The target is a virulence factor domain-containing protein, possibly a single domain of it: MINIKIMYWKEIPVQILVEDSCIKRSVELDQRFQQAVDSIAMFDGSMGTDAYLDGWQWIESKSNMTLEIAIDKLTKYYNEGVPDNFVSNIRDQIKNGSRNESPGSIEKWINHDKPI

The starting binder is a nanobody: QVQLQESGGGLVQPGGSLRLSCAASGSIFYFIAMGWYRQTPGNQRELVATITFAGTTYYADSLKGRFTISRENAENTVYLQMNSLKPEDTAIYYCKYAPVTDDVPLSRYWGQGTQVTVSS

In silico complex, binder last:
Amino acid sequence: MINIKIMYWKEIPVQILVEDSCIKRSVELDQRFQQAVDSIAMFDGSMGTDAYLDGWQWIESKSNMTLEIAIDKLTKYYNEGVPDNFVSNIRDQIKNGSRNESPGSIEKWINHDKPI
Amino acid sequence: QVQLQESGGGLVQPGGSLRLSCAASGSIFYFIAMGWYRQTPGNQRELVATITFAGTTYYADSLKGRFTISRENAENTVYLQMNSLKPEDTAIYYCKYAPVTDDVPLSRYWGQGTQVTVSS
């Protein structure tokens, strides 16, 4: 049994932490996710306010996968699965009032099953 | 638990410079996004500068050109270089890390603050 933590800024995933009784391993997702956070925070007015800093959270879950398998599957799920245009999609949602800021909301744009 | 320690404050004459630092210890931070804030007596804390995980910086409009935020990822430390200091910059300066882990209220991840006093 391993513990999995995914770091989000609002709906945008940026980092994966996996831990068991022995070791803890952290992996950053592709740079495009952090760049998306900066871009959206500028666009939605969060940058320079408490909303930017308050938008960060860990989402925890558990898994029976091994630590190495969990890291491999989760990084591929986000890095390869999130469409290249997801930042434009979020901006469109902001403009039309349909944005869901909750962690997990952009995963509907990934056409693979989540490994956890 | 996360502990934040600000340092580098002190007394300086108008036009002088100070470099503040904020070091995080205790809990493991898996990314570094920080803000520097300042507070004068009787007022709320105001944002001074933010540095994002990707390294993008933001400054309050009244401070542009005089202050520089930077970070040293290997040491989980963020710096605020303050130049051309004015008496109105006199305040207690606090740092705030994001994210806040576990069930600790966000306000508990403020440091104790470091006093900056600008006077002749």

The site spans a helical region, with target Gln34, Asp38, Tyr52, Leu53 and Asp54, a loop carrying target Met47 and Gly48, and strands bearing target Gln15, Trp56 and Trp58. Numbering is sequential along each chain, and residues not marked as the target's belong to the binder.

All structures and outcomes here are model predictions, untested by experiment. Each variant is compared with the parent sequence, the best design so far, and its mutations carry forward only if it improves on that parent.

Problem: What does Asp102 to Thr do in CDR3?

Solution: The variant is predicted to bind worse. Asp102 has no lasting contact with the target, and the variant cannot be placed reliably, so the cause is unclear.

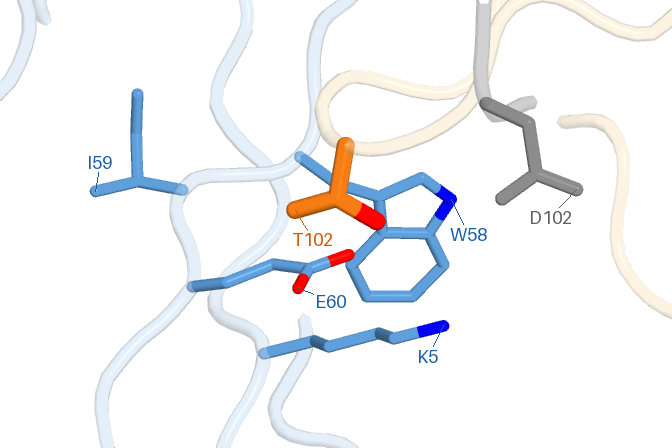
Asp102 to Thr, overlaid on the parent pose near target Lys5 and Trp58, with the old side chain gray, the new orange and target residues blue. Only one of the repeated predictions is pictured each time, with dashes for its possible hydrogen bonds; the discussion ignores those that don't recur across predictions.

Problem: How does Phe31 to Tyr fare in CDR1?

Solution: Predicted binding is weaker. The mutation adds only a hydroxyl to a ring with no stable target contact, yet the binding geometry becomes uncertain. The contacts do not explain why.

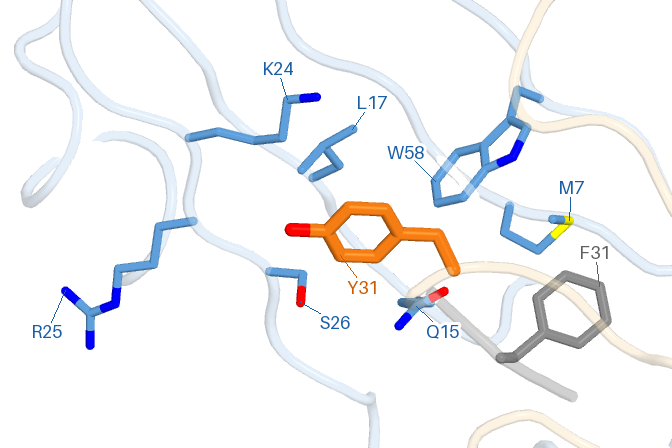
Phe31 to Tyr, near target Gln15, Leu17 and Trp58.

Problem: What follows from Thr52 to Ser with Tyr58 to Ile in CDR2?

Solution: Predicted binding is reduced. Thr52 hydrogen-bonds to target Asp38 and rests against target Met47 and Tyr52, while Tyr58 covers target Met47 and Gly48. Smaller side chains may loosen this fit, though the variant has no dependable pose.

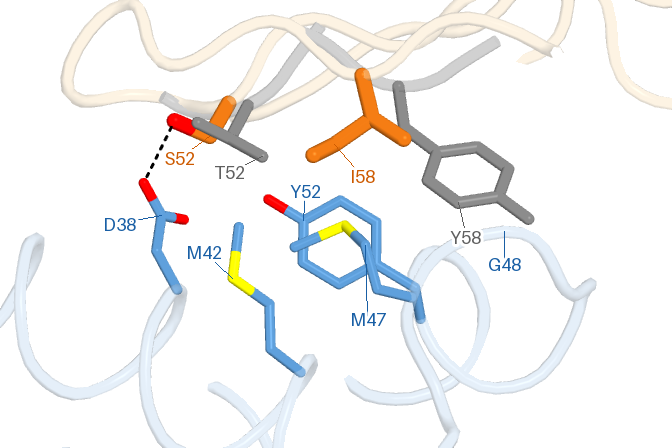
Thr52 to Ser and Tyr58 to Ile, with target Asp38, Met47 and Tyr52.

Problem: What about Thr56 to Tyr in CDR2?

Solution: This is predicted to weaken binding. Thr56 also hydrogen-bonds to target Asp38. The new arrangement is uncertain, but tyrosine may hold its hydroxyl too far out to keep that bond.

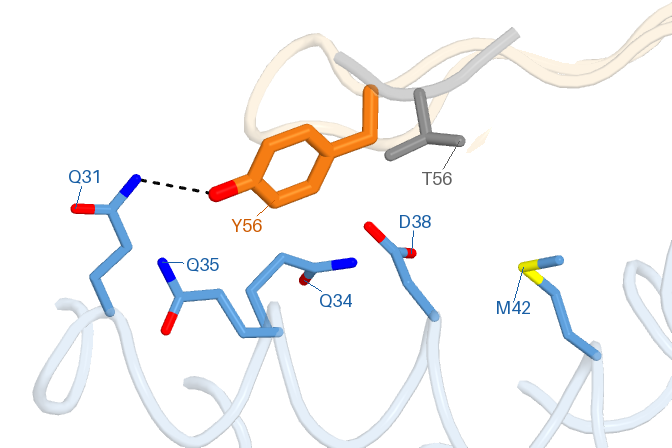
Thr56 to Tyr, near target Gln35 and Asp38.

Problem: What does Tyr58 to Asn do alone?

Solution: The variant is predicted to bind worse, with no clear placement. Asparagine probably cannot replace the broad ring lying against target Met47 and Gly48.

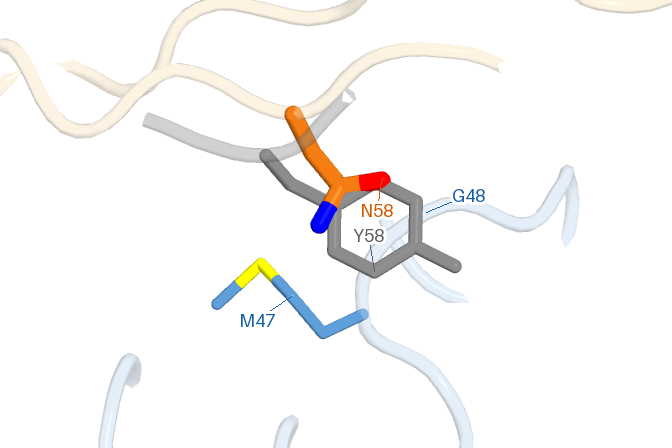
Tyr58 to Asn, beside target Met47 and Gly48.

Problem: How do Phe53 to Met in CDR2 and Ser107 to Arg in CDR3 fare?

Solution: Predicted binding is stronger, and both enter the parent sequence. Phe53 lies against target Glu28 and Gln34, whereas the flexible methionine keeps only the latter contact. Position 107 has no persistent contact before or after, although positive charge may suit this acidic site. Neither mutation can be credited alone.

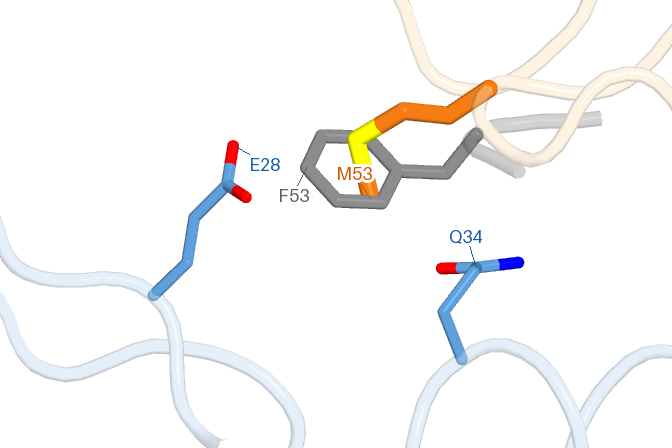
Phe53 to Met, with target Glu28 and Gln34.

Problem: What happens with Phe29 to Glu in CDR1 and Arg108 to Tyr in CDR3?

Solution: Predicted binding is reduced. Tyrosine keeps arginine's contact with target Leu53 but loses its salt bridge to target Asp54, a plausible cost. Neither residue at 29 engages the target steadily, though the added negative charge may matter too.

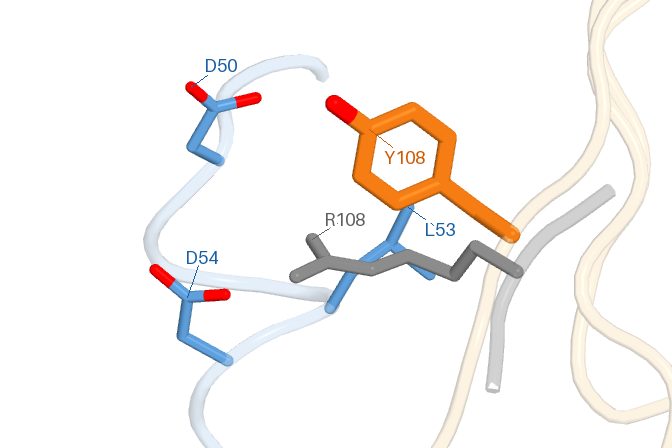
Arg108 to Tyr, beside target Leu53 and Asp54.

Problem: What is the effect of Asp102 to Glu?

Solution: It is predicted to weaken binding. The longer acid trades a faint contact with target Trp58 for faint ones with target Lys5 and Glu60, too little to explain the result.

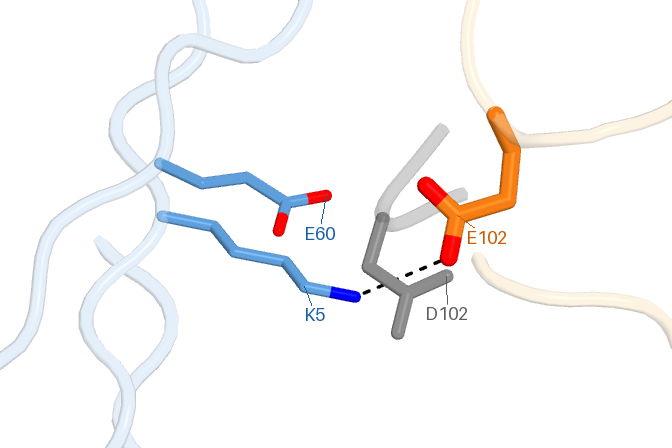
Asp102 to Glu, overlaid in the new pose near target Lys5 and Glu60.

Problem: How does Ile32 to Met in CDR1 fare with Thr56 to Gly?

Solution: Predicted binding is weaker, and the pose is unreliable. Ile32 sits against target Trp56, and glycine lacks the hydroxyl that Thr56 offers target Asp38. Either change could be responsible.

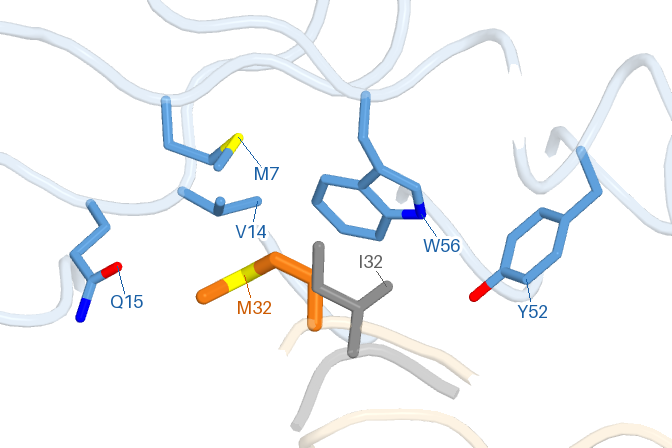
Ile32 to Met, near target Tyr52 and Trp56.

Problem: What comes of Ala54 to Asn, Thr56 to Arg and Val104 to Met?

Solution: The variant is predicted to bind worse. Asn54 and Arg56 hydrogen-bond to target Glu28 and Gln34 respectively, while Met104 finds no steady partner. However, position 56 loses its bond to target Asp38, and the binder shifts, separating Thr52 from target Tyr52 and Tyr58 from target Gly48. The new bonds apparently do not repay these losses.

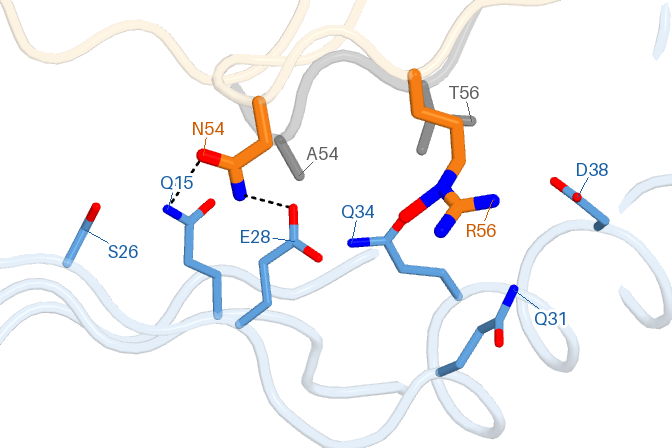
Thr56 to Arg and Ala54 to Asn, overlaid in the new pose with target Glu28, Gln34 and Asp38.

Problem: What about Asp102 to Leu with Arg108 to His?

Solution: Predicted binding is reduced. Leu102 only grazes target Lys5. Histidine contacts target Leu53 and Asp54, but a hydrogen bond replaces the salt bridge, suggesting that a mostly neutral ring serves this acid less well than arginine.

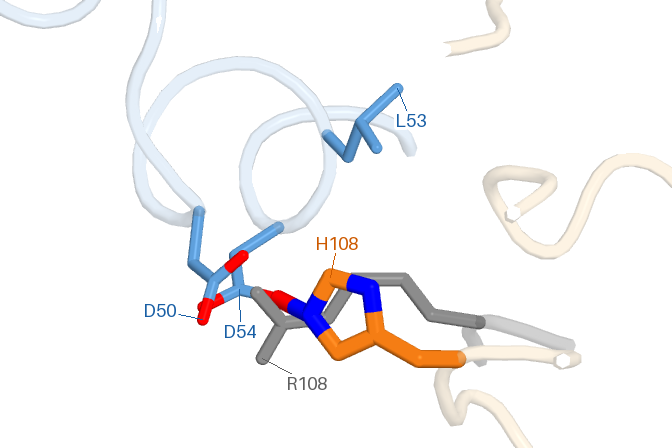
Arg108 to His, overlaid in the new pose beside target Leu53 and Asp54.

Problem: How do Ala33 to Gly, Ala54 to Leu and Asp102 to Thr, one per CDR, fare together?

Solution: The variant is predicted to bind far better and becomes the parent sequence. Where Ala54 hardly reaches the target, leucine lies against target Gln34 and Gln35. Thr102 gains a backbone hydrogen bond to target Lys5 and contacts target Lys24. Gly33, like alanine, only brushes target Tyr52 and Leu53.

The unchanged Thr50 also settles against target Met47 and Tyr52, hydrogen-bonding to the former's backbone. Since Asp102 to Thr alone weakens predicted binding in the starting design, its value may depend on context, and no single mutation earns the credit.

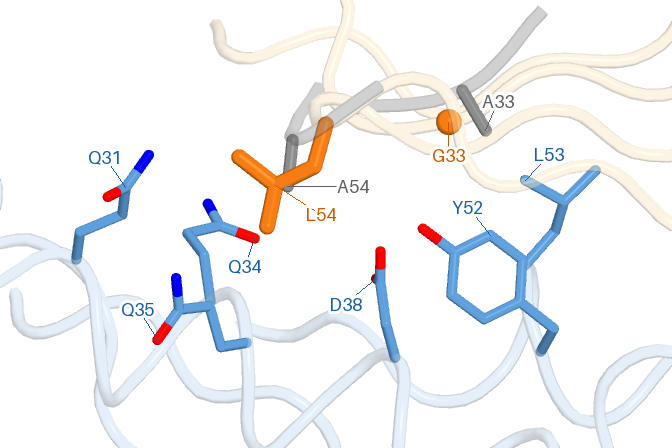
Ala54 to Leu and Ala33 to Gly, with target Gln34, Gln35, Tyr52 and Leu53.

Problem: What does Thr52 to Val do?

Solution: Predicted binding is far weaker. Valine has nearly the same shape and still meets target Met47 and Tyr52, but cannot hydrogen-bond to target Asp38. Other contacts rearrange too, yet the missing hydroxyl is the likeliest cause.

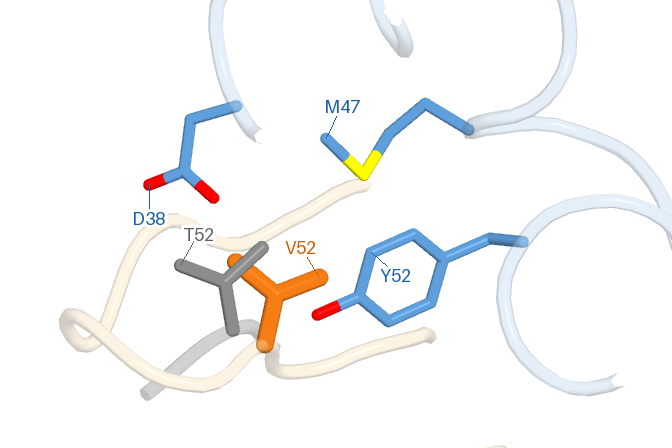
Thr52 to Val, among target Asp38, Met47 and Tyr52.

Problem: What follows from Met34 to Ala in CDR1?

Solution: Predicted binding is improved, and the mutation joins the parent sequence. Both residues only skim target Leu53, so the contacts leave the gain unexplained.

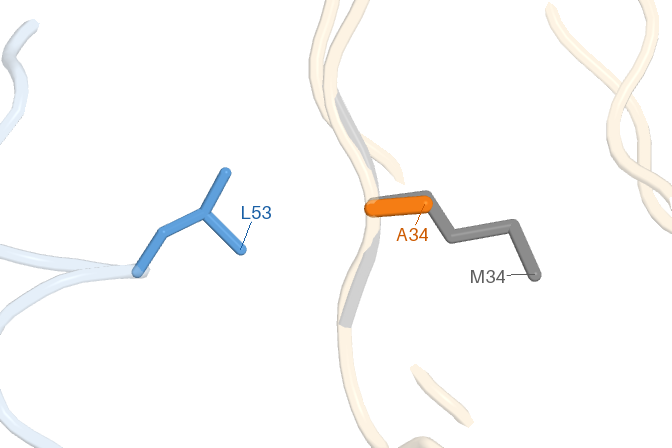
Met34 to Ala, near target Leu53.

Problem: How do Tyr30 to Lys, Met53 to Ser and Pro99 to Leu fare?

Solution: Together they are predicted to weaken binding. Lys30 keeps a hydrogen bond to target Gln15 and adds a salt bridge to target Glu28, but lacks tyrosine's packing. Position 53 remains marginal. Leu99 loses proline's contacts with target Met7 and Trp56, and CDR3's backbone bonds to target Lys5 and Trp58 disappear, suggesting that proline helps hold the loop in place.

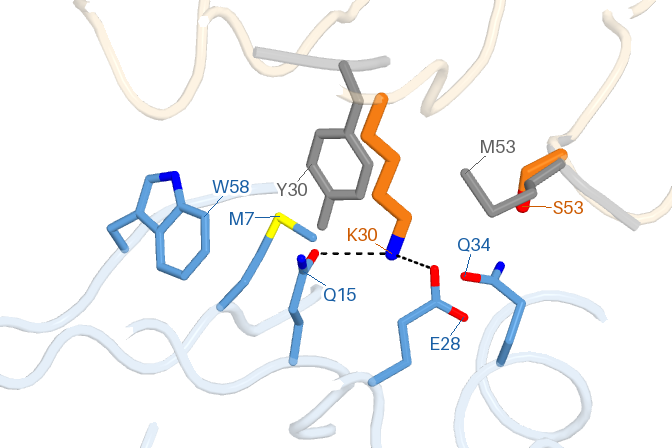
Tyr30 to Lys and Met53 to Ser, with target Gln15, Glu28 and Gln34.

Problem: What if Tyr30 to Lys comes with Val104 to Asp?

Solution: The variant is predicted to bind worse. Lys30 pairs with target Glu28 but leaves target Gln15. Asp104 loses valine's contact with target Lys5, and Thr102's backbone bond to that lysine goes too. A new salt bridge seems insufficient compensation.

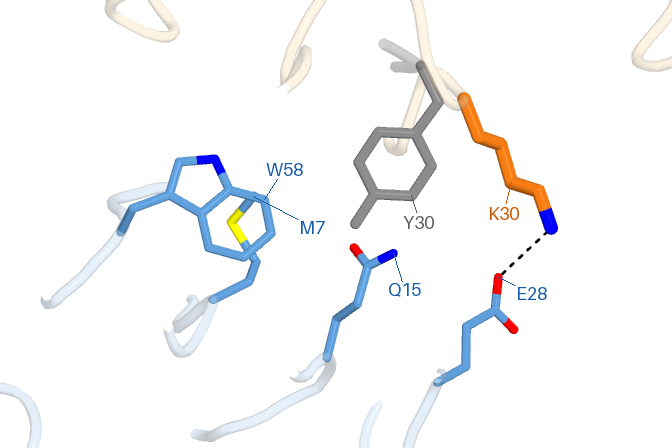
Tyr30 to Lys, near target Gln15 and Glu28.

Problem: What comes of Met53 to Ser, Val104 to Asp and Pro105 to Ala?

Solution: Predicted binding is weaker. Ser53 gains a hydrogen bond to target Gln34, and position 105 still has no steady partner. Asp104 again leaves target Lys5, while Thr102 loses its backbone bond and Leu106 parts from target Trp56. Disturbing CDR3 may outweigh the new bond.

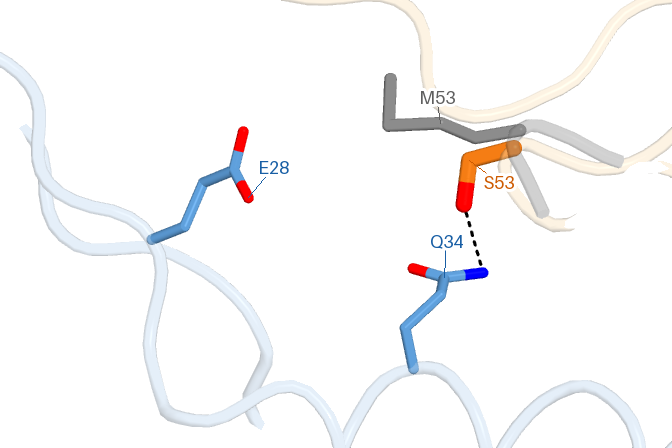
Met53 to Ser, with target Glu28 and Gln34.

Problem: What about Asp103 to Ser with Val104 to Asp?

Solution: Predicted binding is reduced. Position 103 loses a glancing contact with target Trp58, and position 104 its packing against target Lys5. Hydrogen bonds from Thr50 and Thr101 also vanish. Asp104 is a recurring suspect, though never tested alone.

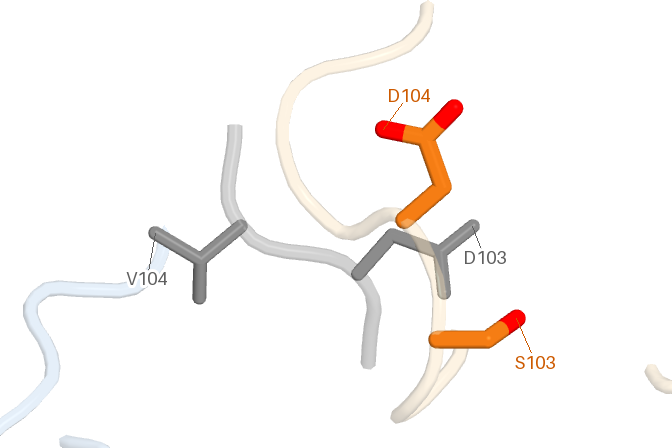
Val104 to Asp and Asp103 to Ser, overlaid in the new pose, with no target residue close enough to draw.

The best design carries Ala33 to Gly, Met34 to Ala, Phe53 to Met, Ala54 to Leu, Asp102 to Thr and Ser107 to Arg. It has a confidently modelled interface and is predicted to bind far better than the start: QVQLQESGGGLVQPGGSLRLSCAASGSIFYFIGAGWYRQTPGNQRELVATITMLGTTYYADSLKGRFTISRENAENTVYLQMNSLKPEDTAIYYCKYAPVTTDVPLRRYWGQGTQVTVSS

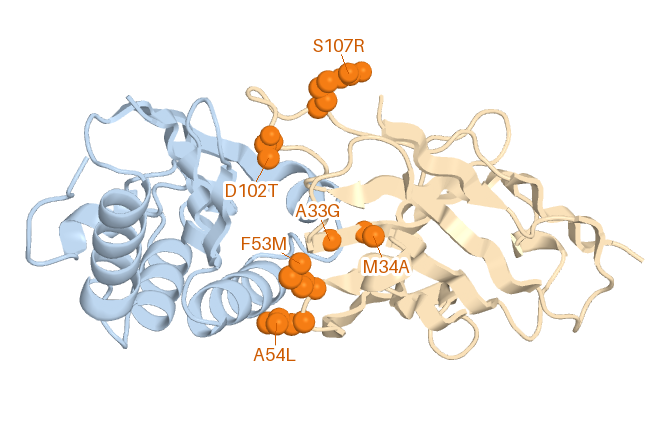
The final complex, with the target pale blue, the binder pale orange and mutated side chains as orange spheres.

Against this target, the predictions favor small hydroxyl-bearing side chains, Thr52 and Thr56, facing target Asp38. Around them, they favor aliphatic Leu54 against target Gln34 and Gln35, Thr50 and aromatic Tyr58 over target Met47, and small residues at 33 and 34. Positive Lys96 and Arg108 pair with target Asp54, while framework Tyr37 hydrogen-bonds to target Asp50.

Along the target's strands, the favored design packs with Tyr30, Ile32, Pro99, Val104 and Leu106, and makes backbone hydrogen bonds through Thr101 and Thr102. The predictions argue most clearly against removing the hydroxyl at 52, and also against replacing Thr56 or shrinking Tyr58. With less certainty, because the mutations come in groups, they discourage neutralizing Arg108, placing an acid at 104, or trading established packing for an isolated polar contact.